# Editing a nanobody against a PK_C domain-containing protein

The target was a PK_C domain-containing protein from Hymenolepididae.

Target sequence: SVVSVVTAGPCCPVIAITRHPQVARHLRAYRGLFPFVYTGEKLESWSEDMDMRINAAVTAARRAGIVHPQNNVIIVTGSIAGSGNTNTMQVFQVS

Starting nanobody, numbered sequentially along the chain: EVQLVESGGGVVQPGGSLRLSCVASRITFNVVLMAWYRQTPGNQRDWLATIGLFGGTDYADSVKGRFTVSRDNAKNTVYLQMNSLRPEDTALYYCRDEIFEYWGQGTLVTVSS

Predicted complex (target, then binder):
Amino acid sequence: SVVSVVTAGPCCPVIAITRHPQVARHLRAYRGLFPFVYTGEKLESWSEDMDMRINAAVTAARRAGIVHPQNNVIIVTGSIAGSGNTNTMQVFQVS
Amino acid sequence: EVQLVESGGGVVQPGGSLRLSCVASRITFNVVLMAWYRQTPGNQRDWLATIGLFGGTDYADSVKGRFTVSRDNAKNTVYLQMNSLRPEDTALYYCRDEIFEYWGQGTLVTVSS
């Protein structure tokens, strides 16, 4: 898949989006992984909710100097509906 | 730096329609958050609409129902469909990458009889 090819290629930052601070604390142990705690309310529309989380996380990463226009980024989100117990990897690959 | 190029502006009669395009380049991934603005003479740039990567949209009250923003990620292009145009819609229209804060050069829309 495209995900497998990207992870074997050049280094790129991984942004892990979670609503749960305890998950973010555990994730800080991994090099190259940038946890982001999203505190906004869950929206009913899946696409609007996903966009709000991604927009906030990428904005924060840009301000932190982690994301640049010339580099790929991998975005990992938590499980559906904010359950927080299972992380679902969603790979955001641009080319 | 990101390069944004708007197109599709022109002269149209009141009640008419135009479709603006904004093509993004010099970026290795799709634009995450893109917005359309317009600027009339003597005024600040006004926000019109925003579209996220997964298609979430938001609109200013002044254009809601008449303008529709959409995107084609395969072409890294964002569109603004403008319907029921009025003379007060005459303006220079800009797209802006809201994450990296880059502006396009603008495309002129003139609505006159």

Every structure and every effect reported here was computed, and none was measured.

## Thr28Met, Phe29Trp and Ile99Trp

Thr28Met, Phe29Trp and Ile99Trp together brought a probable impairment in predicted binding. They placed larger hydrophobic side chains in the binder's CDR1 and CDR3 loops. Neither this variant nor the starting design could be placed reliably on the target, so contacts could not explain the decline. The starting design was kept.

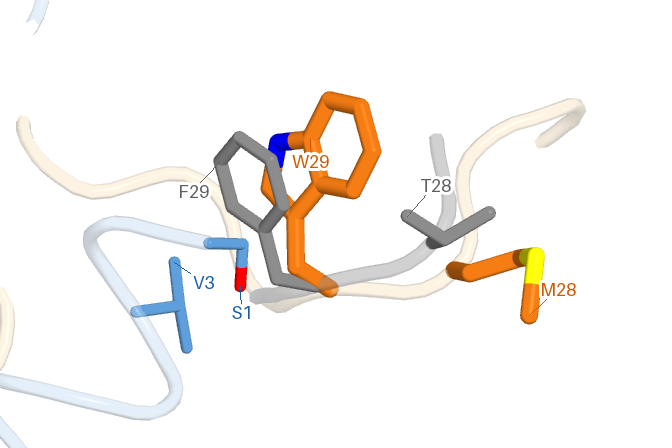
Phe29Trp and Thr28Met near target Ser1 and Val3, with the old binder laid onto the new pose, old side chains in gray, new ones in orange and target residues in blue. Each close-up shows one of several predicted models, with close polar atoms joined by dashes; some don't hold up in repeat predictions, and the text doesn't count them.

## Leu33Thr, Phe54Leu and Phe100Trp

With Leu33Thr, Phe54Leu and Phe100Trp, modelled binding dropped. The edits made CDR1 more polar, removed an aromatic ring from CDR2 and enlarged one in CDR3. The binder's position remained uncertain, leaving no contacts to interpret, and the starting design again stayed.

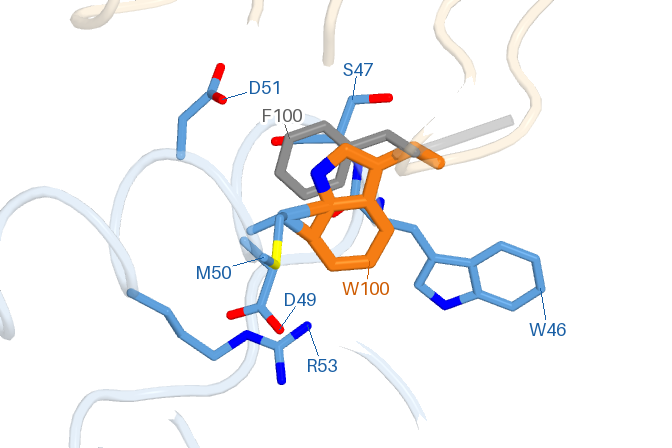
Phe100Trp near target Trp46, Met50 and Arg53, with the old binder laid onto the new pose.

## Phe29Gly, Gly56Ser and Phe100Trp

The variant carrying Phe29Gly, Gly56Ser and Phe100Trp was predicted to bind far more tightly than the starting design. A credible complex appeared where there had been none. In CDR1, the backbone of Gly29 hydrogen-bonded to target Asn72 and Ser95. In CDR2, Ser56 lay against target Glu48 and Asp51, bonding to the latter through both backbone and side chain. In CDR3, Trp100 rested on target Arg62, Val67, His68 and Pro69.

Glycine may have let CDR1 approach closely, serine offered a hydroxyl to an acidic patch, and tryptophan supplied a broad surface. No edit could claim the gain alone, and Phe100Trp had also been in the preceding, poorer variant. All three were carried forward in the best design so far.

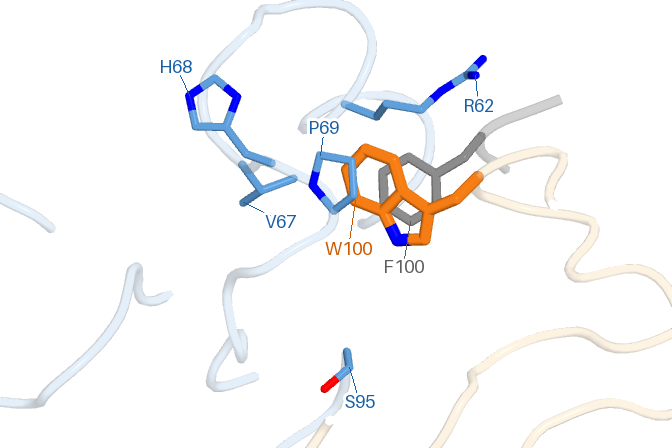
Phe100Trp with target Arg62, Val67, His68 and Pro69.

## Ile27Thr and Glu101Lys

Once Ile27Thr and Glu101Lys were in the sequence, expected affinity was far lower. The binder's Ile27 had leaned on target Ser95, and its Glu101 had formed a salt bridge with target Arg62. The variant had no dependable placement. Lysine may have been repelled by the arginine, or threonine may have offered too little nonpolar surface. Both edits were discarded.

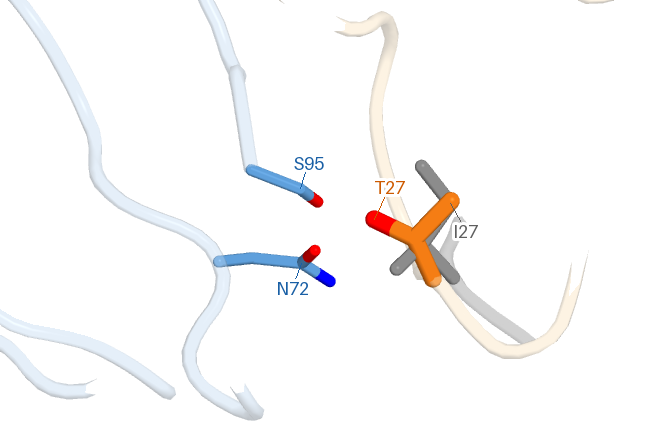
Ile27Thr near target Asn72 and Ser95, with the variant laid onto the earlier design's pose.

## Ile99Leu and Tyr102Val

For Ile99Leu with Tyr102Val, the computed verdict was much worse. In CDR3, the backbone of Ile99 had bonded to target Arg62, while Tyr102 had covered target Pro69. Aromatic rings pair well with proline, and the short valine may not have reached it. Leucine's different branching could also have disturbed the loop. No trustworthy complex remained, and neither edit was kept.

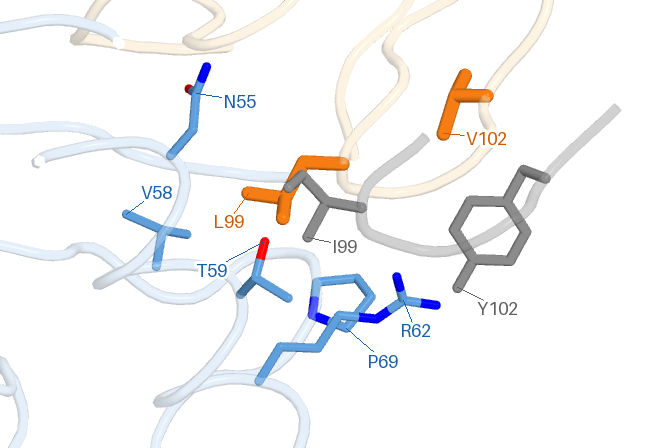
Ile99Leu and Tyr102Val with target Val58, Arg62 and Pro69.

## Gly52Ile and Phe54Arg

With Gly52Ile and Phe54Arg in place, the binder was predicted to bind far less well. Its Gly52 had only grazed target Asp51, but Phe54 had nestled among target Trp46, Ser47, Met50, Asp51, Ile54 and Phe92. Putting a charge into that largely hydrophobic patch was a plausible reason why the binding arrangement became uncertain, although the isoleucine could have contributed. The pair was dropped.

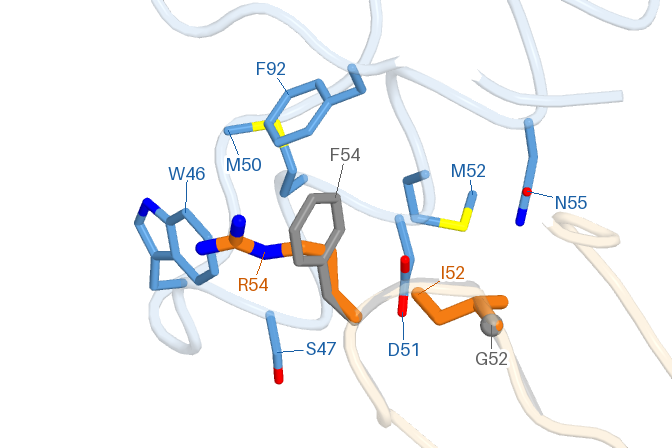
Phe54Arg and Gly52Ile near target Trp46, Met50, Asp51 and Phe92, with the variant laid onto the earlier design's pose.

## Val31Leu and Gly52Lys

Val31Leu and Gly52Lys caused a large predicted impairment. The original binder residues had made only glancing contact, Val31 with target Ser95 and Gly52 with target Asp51. Lysine might have been expected to pair with that aspartate, yet no convincing complex formed. Such slight contacts did not explain the loss, and the edits were left behind.

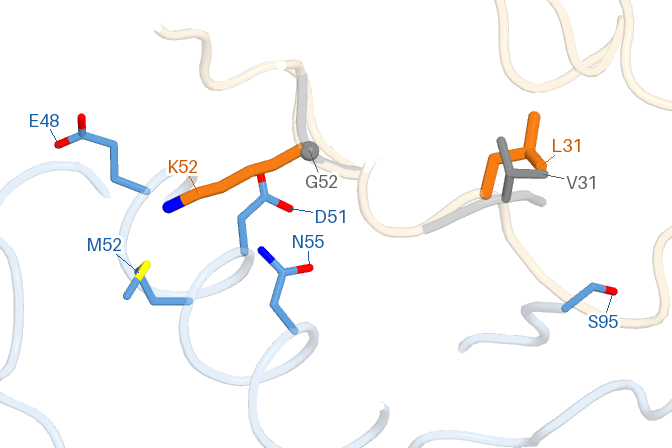
Gly52Lys and Val31Leu near target Asp51, Asn55 and Ser95, with the variant laid onto the earlier design's pose.

## Gly52Ile, Ser56Ala and Glu101Ile

When Gly52Ile, Ser56Ala and Glu101Ile were tried, modelled binding fell steeply. Alanine lacked the hydroxyl that Ser56 had offered target Asp51, and isoleucine could not keep the salt bridge from Glu101 to target Arg62. Either change, or the branched residue at binder position 52, might have cost the variant its defined placement. None was retained.

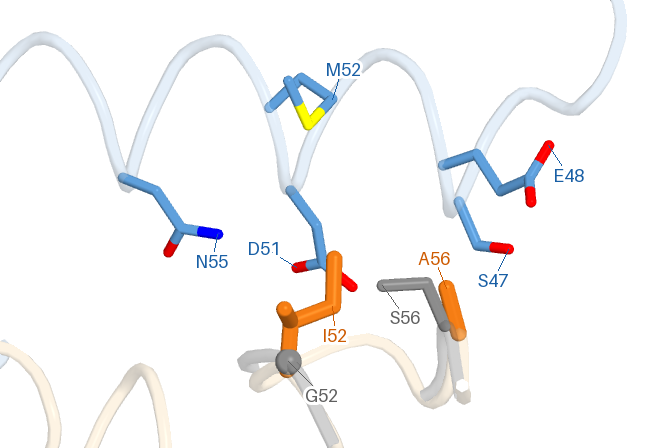
Ser56Ala and Gly52Ile near target Glu48, Asp51 and Asn55, with the variant laid onto the earlier design's pose.

## Asn30His and Phe54Ile

The Asn30His and Phe54Ile variant was predicted to bind much less tightly than the best design so far. The binder's Asn30 had been joined to target Ser95 by a hydrogen bond between backbones. Histidine could in principle make that bond, but may have favored another loop shape. Isoleucine, though hydrophobic, branches close to the backbone and may have fitted poorly beside target Trp46 and Phe92. The complex became unreliable, and the variant was set aside.

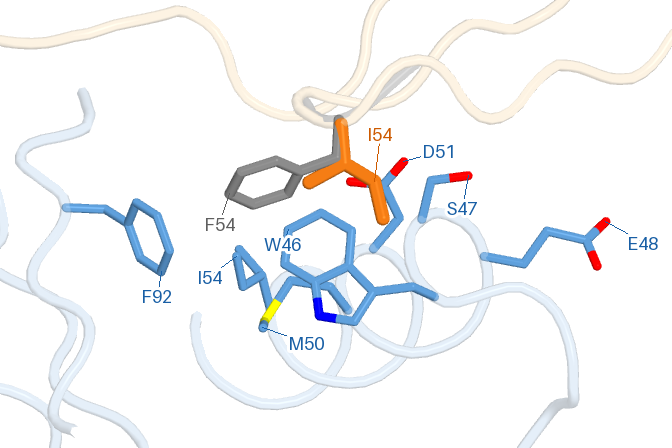
Phe54Ile near target Trp46, Met50 and Phe92, with the variant laid onto the earlier design's pose.

## Ile27Arg, Gly52Glu and Ser56Arg

After Ile27Arg, Gly52Glu and Ser56Arg were introduced, expected affinity was far lower. These edits put long, charged side chains where the binder had met target Ser95, Asp51 and Glu48. Glutamate may have been repelled by target Asp51, while arginine at binder position 56, despite its complementary charge, may have been too large for serine's place. The variant had no settled position and was discarded.

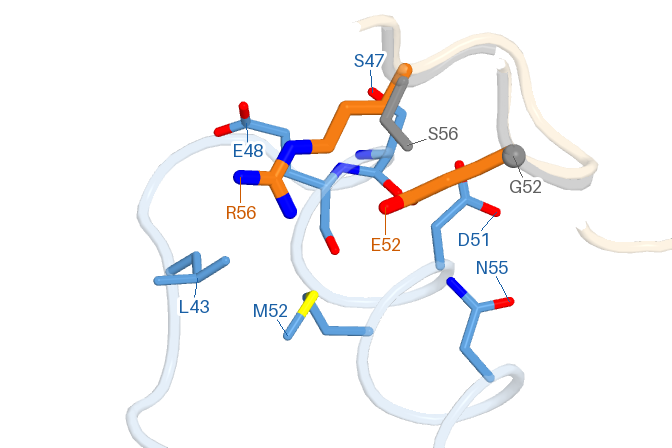
Ser56Arg and Gly52Glu near target Glu48, Asp51 and Met52, with the variant laid onto the earlier design's pose.

## Leu33Asn and Gly52Ile

The computed verdict on Leu33Asn with Gly52Ile was much worse. The binder's Leu33 had rested against target Asn55. Asparagine could have offered a hydrogen bond there, but no credible complex emerged. Every variant containing Gly52Ile had fared badly, which cast suspicion on that edit without isolating it. The best design so far stood.

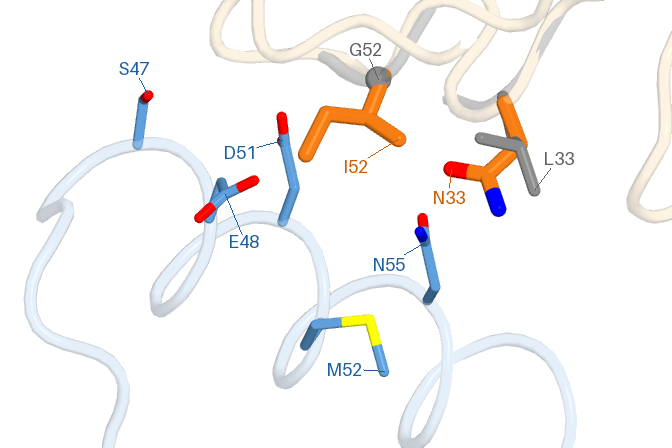
Leu33Asn and Gly52Ile near target Asp51, Met52 and Asn55, with the variant laid onto the earlier design's pose.

## Thr28Arg, Asn30His and Gly55Ala

With Thr28Arg, Asn30His and Gly55Ala in place, the binder was expected to bind far worse. Its Thr28 had hydrogen-bonded to target Asn72, and the backbones of Asn30 and Gly55 to target Ser95 and Asp51, respectively. Such bonds require precise geometry, which a long arginine or the loss of glycine's flexibility may have upset. The variant could not be placed with assurance and was not kept.

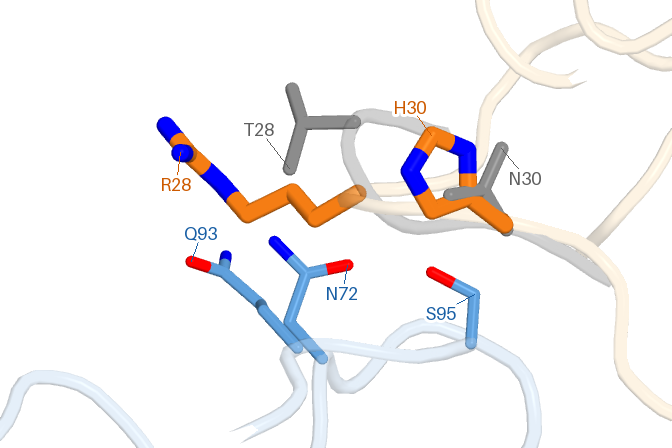
Thr28Arg and Asn30His near target Asn72, Gln93 and Ser95, with the variant laid onto the earlier design's pose.

## Leu33Thr and Trp100Val

Leu33Thr and Trp100Val brought a probable impairment in predicted binding. Thr33 replaced leucine's simple contact with a hydrogen bond to target Asn55, but the binder shifted. Val100 met target Val94 instead of the Arg62, Val67, His68 and Pro69 that tryptophan had covered. Binder Leu53 gained contact with target Phe92, while binder Ile27, Gly29 and Asn30 lost their hold on target Ser95. The large ring may therefore have helped orient the whole binder. The variant was not adopted.

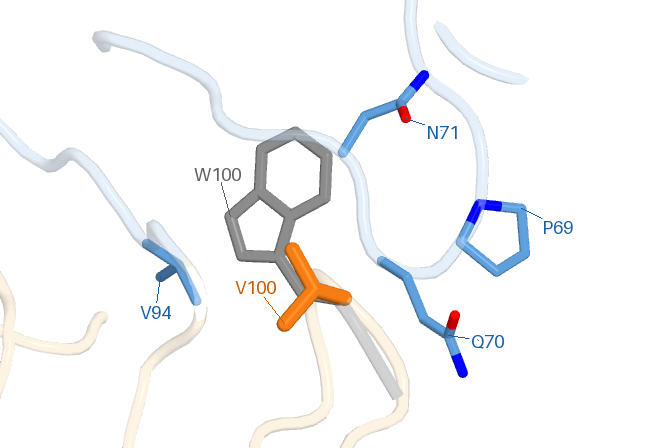
Trp100Val near target Pro69, Gln70 and Val94, with the old binder laid onto the new pose.

## Leu33Thr and Gly52Phe

With Leu33Thr and Gly52Phe, modelled binding rose. Thr33 again hydrogen-bonded to target Asn55. Where glycine had scarcely reached target Asp51, Phe52 spread over Asp51, Met52 and Asn55 on the target helix. Binder Leu53 also gained contact with target Ile54, and binder Ile99 with target Val58.

Position 52 evidently had room for a large side chain, so bulk alone could not explain the earlier variants with isoleucine, lysine or glutamate. A flat ring may have suited this surface better, although threonine's share of the gain was not isolated. Both edits entered the best design so far.

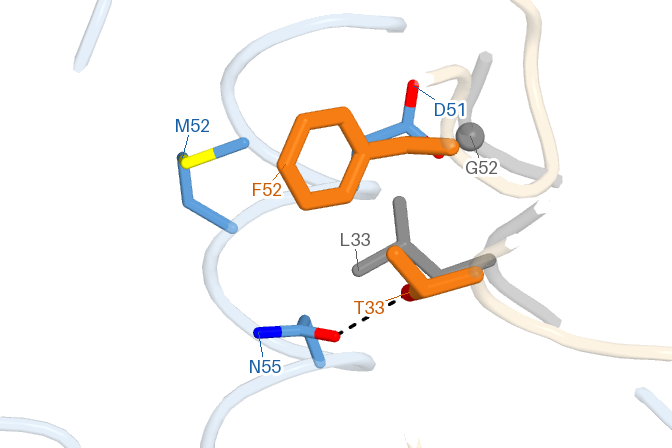
Gly52Phe and Leu33Thr with target Asp51, Met52 and Asn55.

## Phe54Leu and Glu101Asp

The Phe54Leu and Glu101Asp variant was predicted to bind more tightly than the best design so far. Binder Leu54 kept phenylalanine's contacts with target Trp46, Met50, Asp51 and Phe92, including the backbone bond to Asp51, but gave up target Ser47 and Ile54. Its neighbor Leu53 gained contact with target Phe92 and Val94, suggesting that the smaller side chain let CDR2 settle differently.

By this stage Glu101 only brushed target Arg62, and Asp101 made no lasting contact, so the earlier salt bridge appeared dispensable. Phe54Leu had also occurred in a poorer variant of the starting design, so any benefit may have depended on context. Both edits were carried forward.

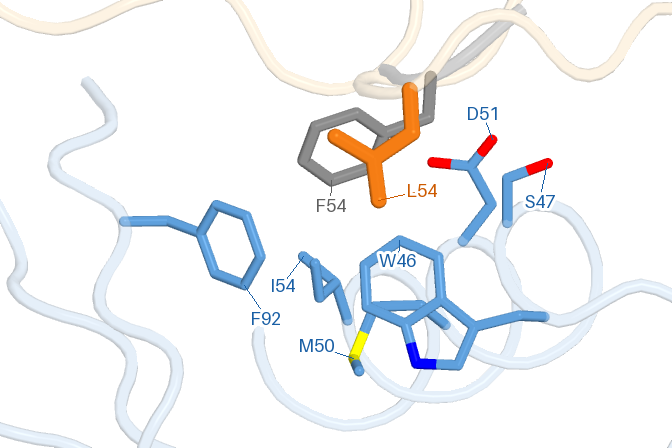
Phe54Leu with target Trp46, Met50, Asp51 and Phe92.

## Thr28Tyr, Asn30Met and Leu53Asn

Once Thr28Tyr, Asn30Met and Leu53Asn were in the sequence, expected affinity was far lower. Binder Thr28 had bonded to target Asn72, and the Asn30 backbone to the backbones of target Gln93 and Ser95. Binder Leu53 had lain against hydrophobic target Ile54, Phe92 and Val94, an unpromising setting for asparagine. That mismatch or the bulkier CDR1 may explain why no reliable complex remained. The edits were dropped.

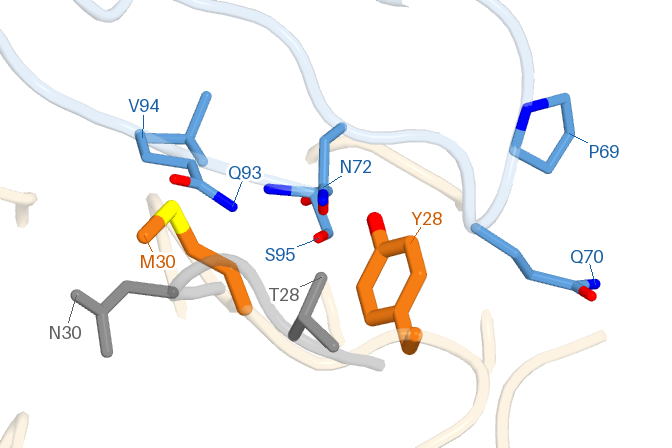
Asn30Met and Thr28Tyr near target Asn72, Gln93 and Ser95, with the variant laid onto the earlier design's pose.

## Phe52Leu, Leu54Gly and Trp100Arg

For Phe52Leu, Leu54Gly and Trp100Arg, the computed verdict was much worse. The binder lost the ring over target Met52, the side chain beside target Trp46 and Phe92, and the tryptophan against target Arg62, where a second positive charge could be repelled. With all these changed together, the loss of a defined complex could not be traced to one edit. None was kept.

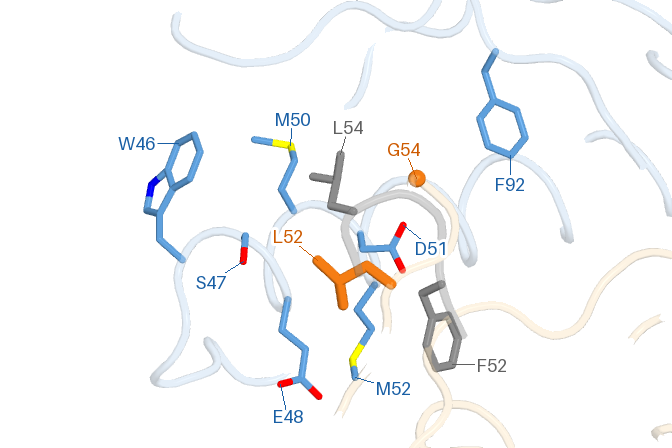
Leu54Gly and Phe52Leu with target Trp46, Met50, Met52 and Phe92.

## Val32Gly and Tyr102Asp

With Val32Gly and Tyr102Asp in place, the binder was predicted to bind far less well. Its Val32 had touched target Val94, while Tyr102 had covered target Pro69 and hydrogen-bonded to target Gln70. Both edits removed nonpolar surface, which may be why the placement became doubtful. The variant was discarded.

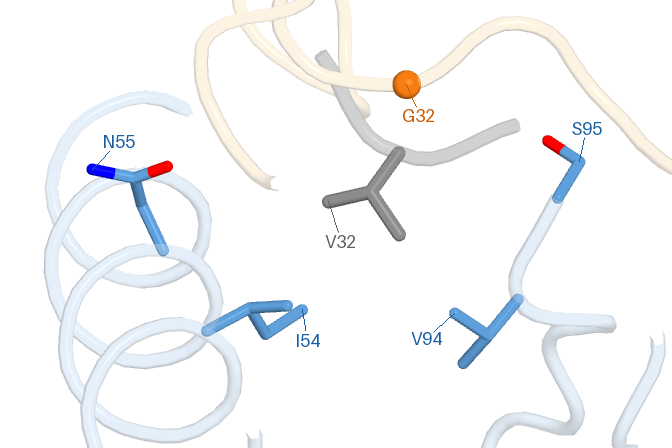
Val32Gly with target Ile54, Asn55 and Val94.

## What the predictions favor against this target

The best design overall carried Phe29Gly, Leu33Thr, Gly52Phe, Phe54Leu, Gly56Ser, Phe100Trp and Glu101Asp. It was predicted to bind far better than the starting design, with moderate confidence in its interface.

Final sequence: EVQLVESGGGVVQPGGSLRLSCVASRITGNVVTMAWYRQTPGNQRDWLATIFLLGSTDYADSVKGRFTVSRDNAKNTVYLQMNSLRPEDTALYYCRDEIWDYWGQGTLVTVSS

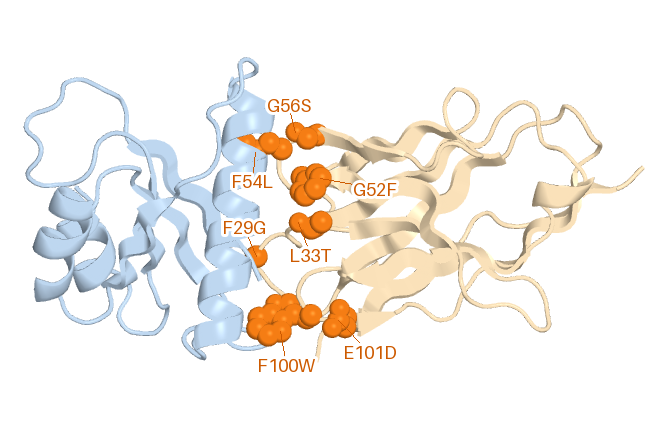
The whole final complex, with the target in pale blue, the binder in pale orange and side chains that differ from the start as orange spheres.

Because edits always came in groups, the preferences at individual positions remain inferences. In CDR1, the predictions favor a close backbone approach by Gly29 and Asn30 to target Asn72, Gln93 and Ser95. Small hydroxyl side chains at binder positions 28 and 33 bond to target Asn72 and Asn55, while Ile27 and Val32 add nonpolar contact.

In CDR2, they favor an aromatic ring at position 52 over target Met52, and leucines at 53 and 54 against the patch formed by target Trp46, Met50, Ile54, Phe92 and Val94. The binder backbone from 53 to 56, including Gly55, bonds to target Asp51, helped by the Ser56 hydroxyl.

In CDR3, they favor Ile99 against target Val58 and Arg62, and large aromatics, Trp100 and Tyr102, over the target loop around Pro69. A salt bridge from position 101 appears optional.

The predictions argue against charged residues at binder positions 52, 54 and 56, isoleucine at 52 or 54, bulky replacements at 28 to 30, and stripping nonpolar surface from 32, 53, 54, 100 or 102.